# Varying a minibinder against a DUF4031 protein

The surface this binder covers combines strands, loops and one face of a helix, with nonpolar side chains lying among polar and charged ones. It belongs to a DUF4031 domain-containing protein from Nocardioidaceae.

Target sequence: MIYIDDMQRPAQVGPVEGVWSHLLSDLPGEAGTAELLAFAERLGIDARWIQNAGTATEHFDVREPTRQRALALGATPVRYGREVAAITMAKRSALP

The starting binder, 63 residues long: GMTDREVDALGEALSRDDPESAALAFSLLRRFGAEARAAAQFYHEFTPDAVVKKRIRERYLGQ

In silico complex, binder last:
């Protein structure tokens, strides 16, 4: 399942200033990476921007307009902090 | 353990560069030990700001 959180925090990411949140999968391992990359491609996000690839905290940083498109495409909203941490803990427990 | 407010306060303090924020972050890390360190690791892995990410890693996590 693809999740989009609500961090919505101003930051400069490389040359891009914006209000940022996180796009992540709840599936561990290669299945989660494939799901996340496929969803990012639908959003027009270049795969090279993936963060922490192959780990439980694998995600994309997304600006607010992209967050709204992710919601429109069916990403499940989740709260930044405790709820995202719970997803990553479950993924970490499933990784060897 | 840490309350939600204390976890949020740690996250804000880790993000800022002023001396008062650093003192608060160290105080929370000292007081709450492993729980606060786990929260700092979470914030390190998810912050999109490279300056903040490096600060958390080097100053607070010793990495």
């Amino acid at each position: 399942m693809i999740y989009i959180d609500d961090m919505q925090r101003p930051a400069q990411v490389g040359p891009v200033e914006g209000v940022w949140s996180h796009l992540l999968s709840d599936l561990p391992g290669e299945a989660g990476t494939a799901e996340l990359l496929a969803f990012a491609e639908r959003l027009g996000i270049d795969a090279r921007w993936i963060q922490n690839a192959g780990t439980a905290t694998e995600h994309f940083d997304v600006r607010e307009p992209t967050r709204q498109r992710a919601l429109a495409l069916g990403a499940t909203p989740v709260r930044y902090g405790r709820e995202v941490a719970a997803i990553t803990m479950a993924k970490r427990s499933a990784l060897p | 353990g840490m309350t939600d407010r204390e976890v949020d306060a740690l996250g804000e303090a880790l993000s800022r560069d002023d001396p008062e924020s650093a003192a608060l972050a160290f105080s929370l890390l000292r007081r709450f030990g492993a729980e606060a360190r786990a929260a700092a690791q979470f914030y390190h892995e998810f912050t999109p700001d490279a300056v903040v990410k490096k600060r958390i890693r080097e100053r607070y996590l010793g990495q």

Every structure and every effect on binding described here comes from computation, not measurement.

In the starting model, the binder's third helix lays Phe42 and Phe46 against the target, and Pro48 joins them from the following loop. Asp4 and Glu12, on its first helix, form salt bridges with target Arg82 and Arg9, respectively. Each candidate mutates the best binder so far, the incumbent, and is compared with it.

## The third helix and its surroundings

What does P48S do in the loop after the third helix? Predicted affinity falls sharply. Proline rests against target Met7, Val13, Trp20 and Asp61, whereas the serine variant cannot be placed reliably on the target. Proline's ring probably supplies both nonpolar contact and a stiffened loop.

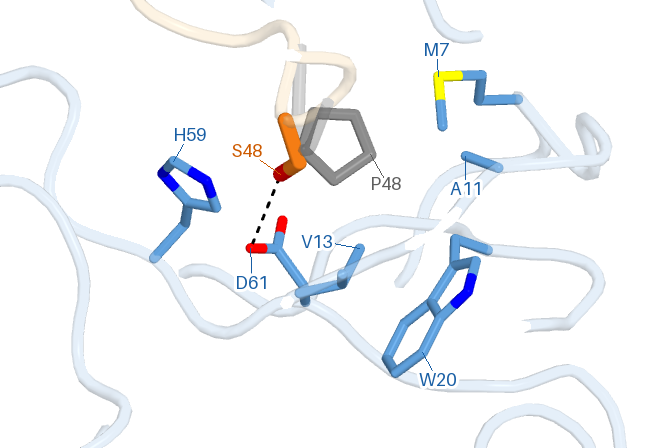
P48S, with the old side chain gray, the new one orange, and target residues including Met7, Val13, Trp20 and Asp61 blue. Here and below, any dashes link polar atoms that lie close in one sampled model; some don't hold up in repeat predictions, and the text doesn't count them.

How does S15N+E45D fare, in the first and third helices? The predicted effect is positive, and this candidate becomes the incumbent. Asn15 only grazes target Arg9, as serine did, and the shorter Asp45 keeps glutamate's hydrogen bonds to target Asn52 and Thr57. These contacts explain neither the gain nor which mutation causes it.

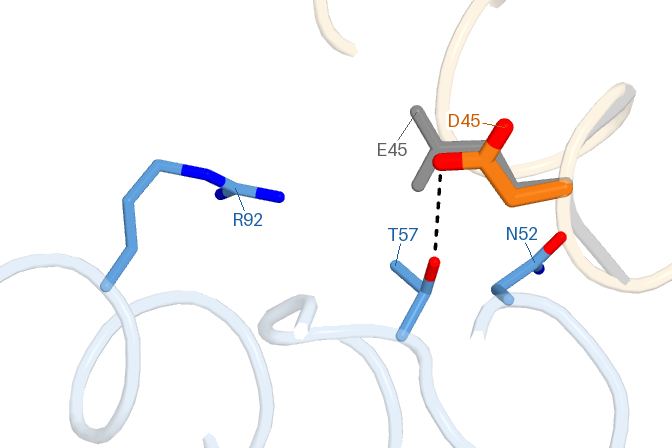
E45D beside target Asn52, Thr57 and Arg92.

What about F42Y+D45E, both in the third helix? The pair is predicted to diminish binding greatly. Tyr42 keeps phenylalanine's contacts with target Tyr80, Gly81, Val84 and Ala85 and adds a hydrogen bond to the Gly81 backbone, while Glu45 gains a salt bridge to target Arg92. The added bonds leave the loss unexplained.

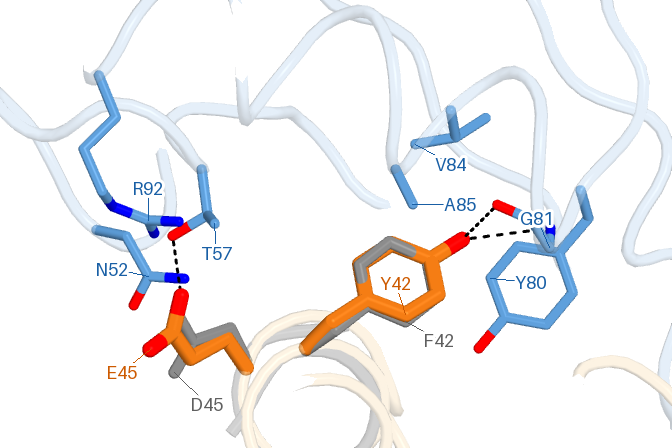
F42Y+D45E with target residues including Thr57, Gly81 and Arg92.

Does A9R+E58R, in the first and fourth helices, make a difference? Predicted affinity holds steady, and the incumbent stays. Neither position has a lasting target contact before or after, so the new positive charges probably lie too far away to matter.

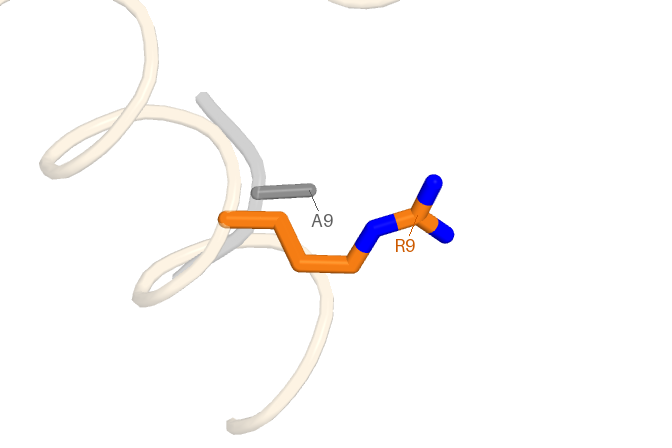
A9R, with no target residue close enough to draw.

What follows from Y43I+D45E in the third helix? The combination is predicted to be harmless, but is not kept. Isoleucine, like tyrosine, merely brushes target Tyr80, suggesting that the ring contributes little. Glu45 again reaches target Arg92, with no net benefit to the pair.

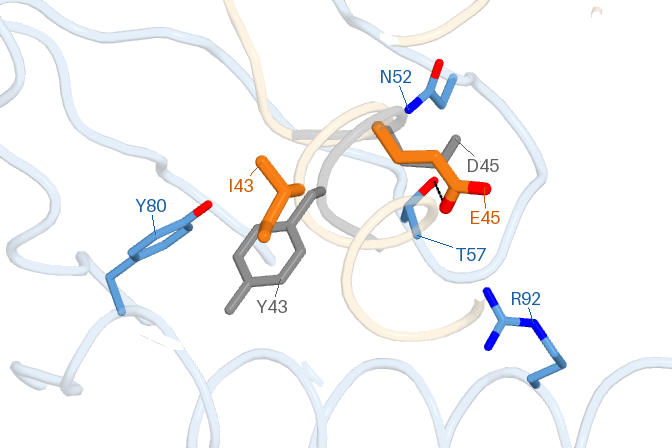
Y43I+D45E near target Asn52, Thr57, Tyr80 and Arg92.

## Around the target's arginines

What happens when D4Y puts an aromatic ring in the first helix? The predicted effect is neutral, so aspartate stays. Tyrosine still lies against target Arg82 but cannot form aspartate's salt bridge. Either that charge pair is worth little or the ring compensates for it.

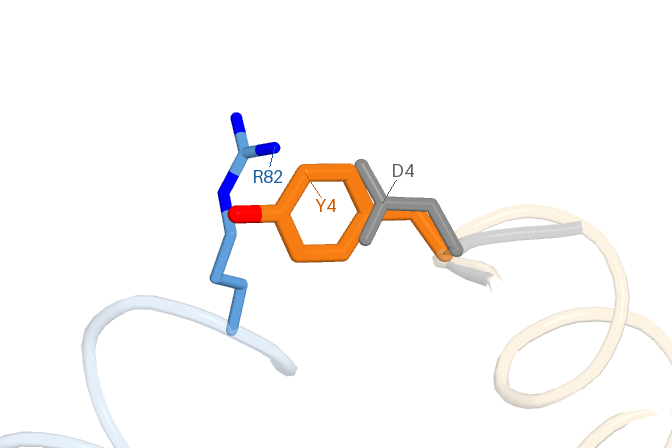
D4Y beside target Arg82.

And a small polar residue there, with D4S? Predicted affinity is again about level, and the incumbent stands. A hydrogen bond to target Arg82 replaces the packing and salt bridge, while binder Phe42 and Tyr43 pick up contacts with target Thr88 and Gly81. Position 4 appears not to need a charge.

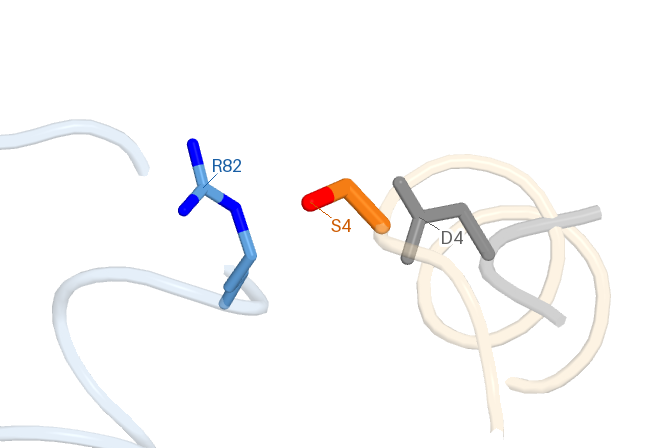
D4S beside target Arg82.

How does the loop after the third helix take T47E? This mutation is predicted to boost binding and is carried forward. Threonine has no stable partner, while glutamate forms a salt bridge with target Arg9. Its length and negative charge plausibly let an idle position engage the arginine without giving up another contact.

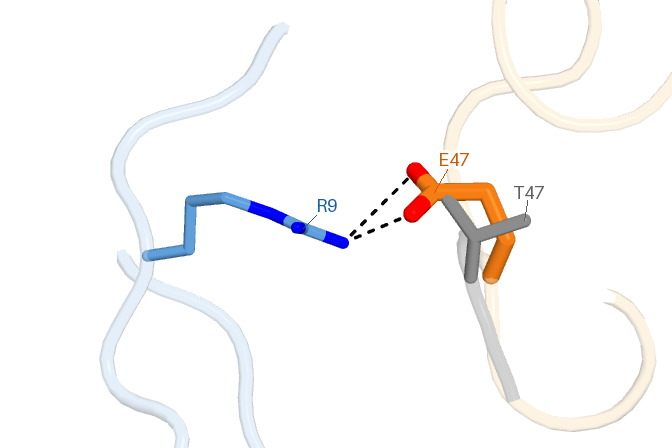
T47E beside target Arg9.

What comes of N15D+P48H, in the first helix and that same loop? The predicted effect is strongly negative. Asp15 loses the hydrogen bond and packing that asparagine now makes with target Arg9. His48 keeps target Met7 but loses Val13 and Asp61. The earlier serine result casts suspicion on replacing proline, although both mutations may contribute.

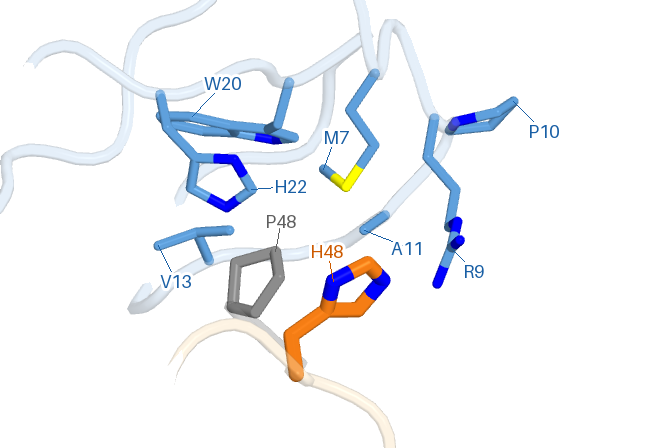
P48H among target residues including Met7, Arg9, Val13 and Trp20.

What if D4E+D45E lengthens two acidic side chains? Predicted affinity scarcely moves, and both aspartates stay. Glu4 touches target Arg82 without the former salt bridge, while Glu45 adds a hydrogen bond to target Thr57 and a salt bridge to Arg92. The changes may cancel, or each may matter little.

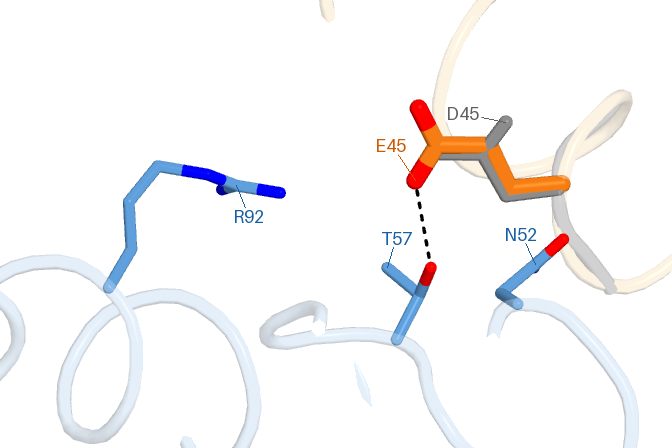
D45E near target Asn52, Thr57 and Arg92.

## The target's helix and the neighboring strands

How does the third helix respond to F42D? The mutation is predicted to be harmful. Phenylalanine covers target Tyr80, Gly81, Val84 and Ala85, and aspartate trades that for a hydrogen bond to target Thr88 and a salt bridge to Arg92. Those polar links apparently cannot repay the lost nonpolar contact.

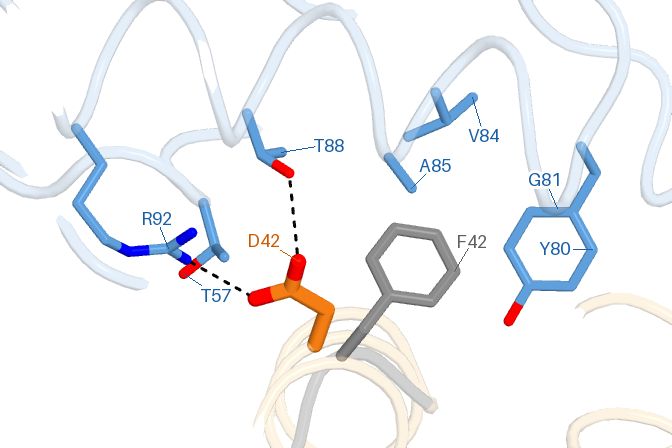
F42D with target residues including Tyr80, Val84, Thr88 and Arg92.

What does F42Y do alone, adding just a hydroxyl? Predicted affinity falls steeply. Of phenylalanine's target partners, tyrosine retains only Ala85. The hydroxyl may be hard to accommodate against this largely nonpolar patch, which could also account for the F42Y+D45E result, even though the ring keeps its contacts there.

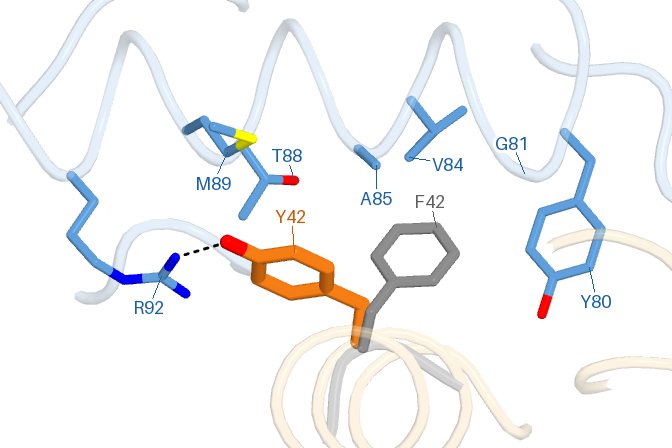
F42Y with target residues including Tyr80, Gly81, Val84 and Ala85.

One helical turn along, what is the effect of F46L? It is predicted to be harmless, though Phe46 stays. Leucine preserves the backbone hydrogen bond to target His22 and the packing against His22, Thr57 and His59, but loses Val84 and Thr88. New contacts elsewhere, including binder Phe42 against target Thr88, may compensate.

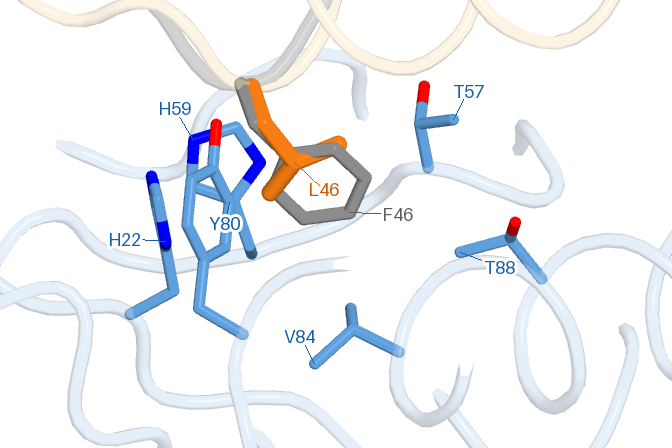
F46L among target residues including His22, Thr57, His59 and Val84.

Back in the first helix, how does V7F fare? Predicted affinity rises sharply, giving a new incumbent. Valine makes no lasting contact, whereas phenylalanine reaches target Gly81, Arg82 and Ala85, probably filling space beside the patch that binder Phe42 covers.

The surroundings shift too. Target Arg82 loses its packing with binder Asp4 but gains a backbone hydrogen bond with Thr3 and a salt bridge with Glu35, and binder Asp8 pairs with target Arg79.

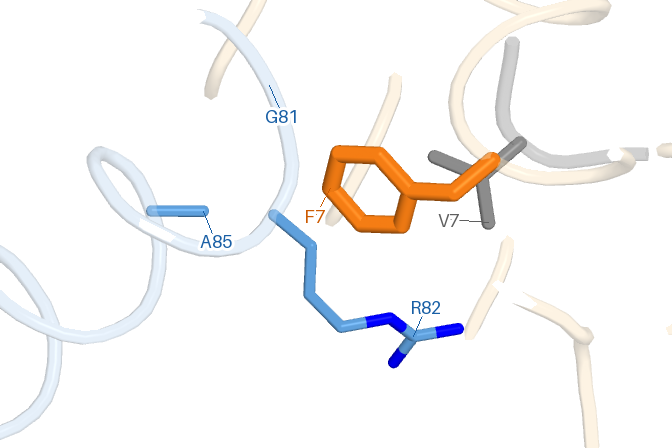
V7F beside target Gly81, Arg82 and Ala85.

## Across the binder's helices and loop

Does S27R in the second helix change anything? The predicted effect is negligible, and serine stays. Neither side chain makes a steady contact with the target, so the extra length and charge seem to find no partner.

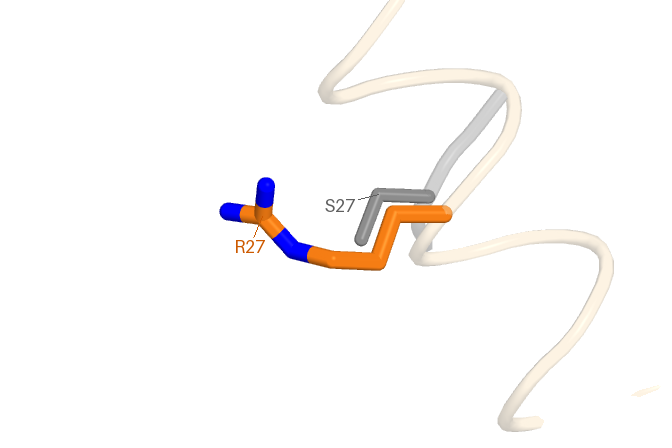
S27R, with no target residue near enough to show.

With Phe7 in place, what does F46L do? Predicted affinity is essentially unchanged, and the incumbent stands. Leucine again holds target His22, Thr57 and His59 while giving up Val84 and Thr88, and binder Phe42 again picks up Thr88. A smaller hydrophobic side chain appears sufficient here.

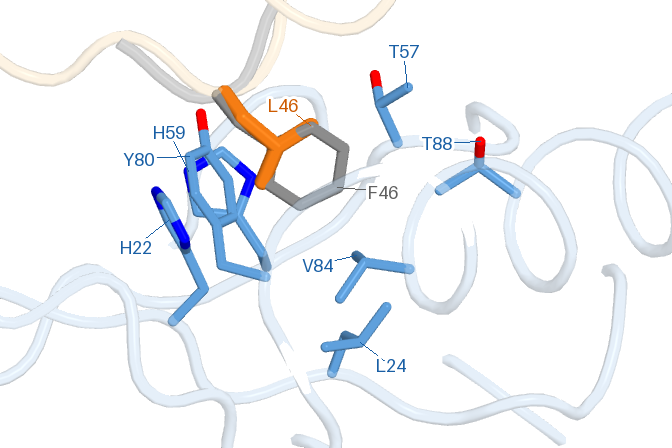
F46L with target residues including His22, Thr57, His59 and Thr88.

Where does F7V+N15E in the first helix lead? It is predicted to be very harmful. Val7 loses the ring's contacts with target Gly81, Arg82 and Ala85. Binder Met2 and Thr3 lose their backbone hydrogen bonds to Arg82, and binder Asp8 its bridge to target Arg79. Glu15 adds a salt bridge to target Arg9. Given the V7F result, the missing ring is the likelier cause, although N15E is not tested alone.

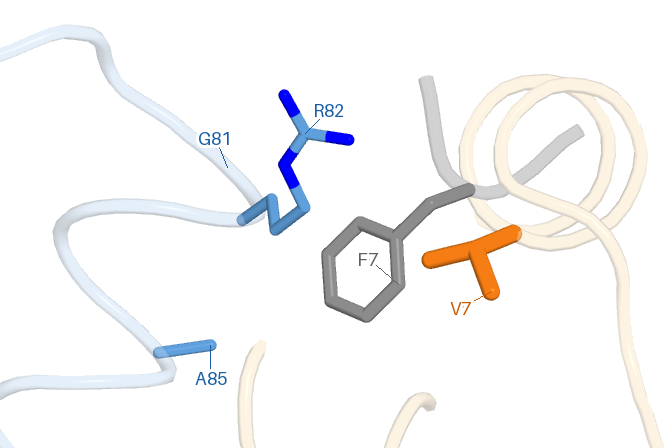
F7V beside target Gly81, Arg82 and Ala85.

What happens in the loop with P48T? The mutation is predicted to diminish binding. Threonine keeps proline's contact with target Asp61 but loses Met7 and Val13. As with serine and histidine, a more polar residue seems a poor substitute for the compact, rigid ring.

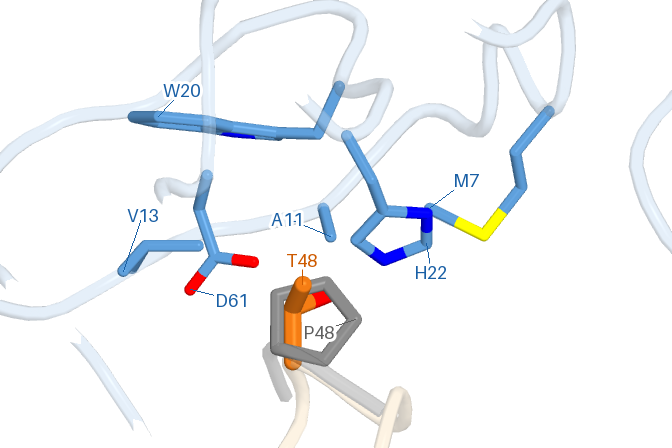
P48T among target residues including Met7, Val13 and Asp61.

## The interface as a whole

The best design overall carries V7F+S15N+E45D+T47E, and its predicted affinity is far above that of the start.

Its sequence: GMTDREFDALGEALNRDDPESAALAFSLLRRFGAEARAAAQFYHDFEPDAVVKKRIRERYLGQ

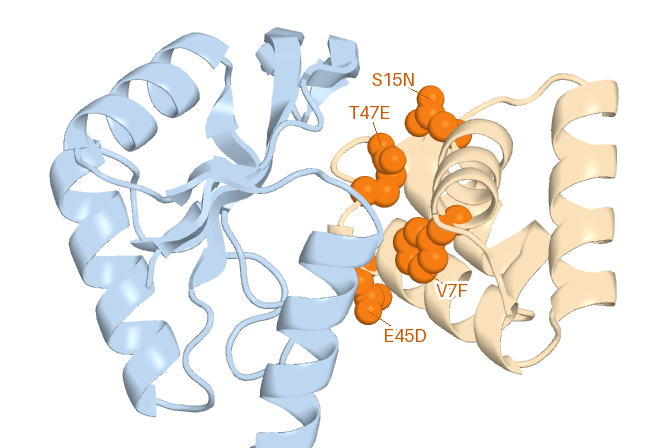
The whole final complex, with the target pale blue, the binder pale orange, and side chains that differ from the start as orange spheres.

The predictions favor phenylalanine at binder positions 7 and 42, covering the target surface around Gly81 and Ala85, and proline at 48 against target Met7 and Val13. Position 46 accepts phenylalanine or leucine, both hydrophobic and both keeping the backbone hydrogen bond to target His22.

Around this core, they favor glutamate at 47, paired with target Arg9. Binder Asn15 and Asp45 are predicted to help together, though their separate roles are unresolved. Positions 4, 9, 27, 43 and 58 tolerate the replacements tried.

The predictions argue against tyrosine or aspartate at 42, shrinking position 7 to valine, and putting polar residues in place of Pro48. On this surface, an added salt bridge or hydrogen bond is not expected to make up for lost packing at those three positions.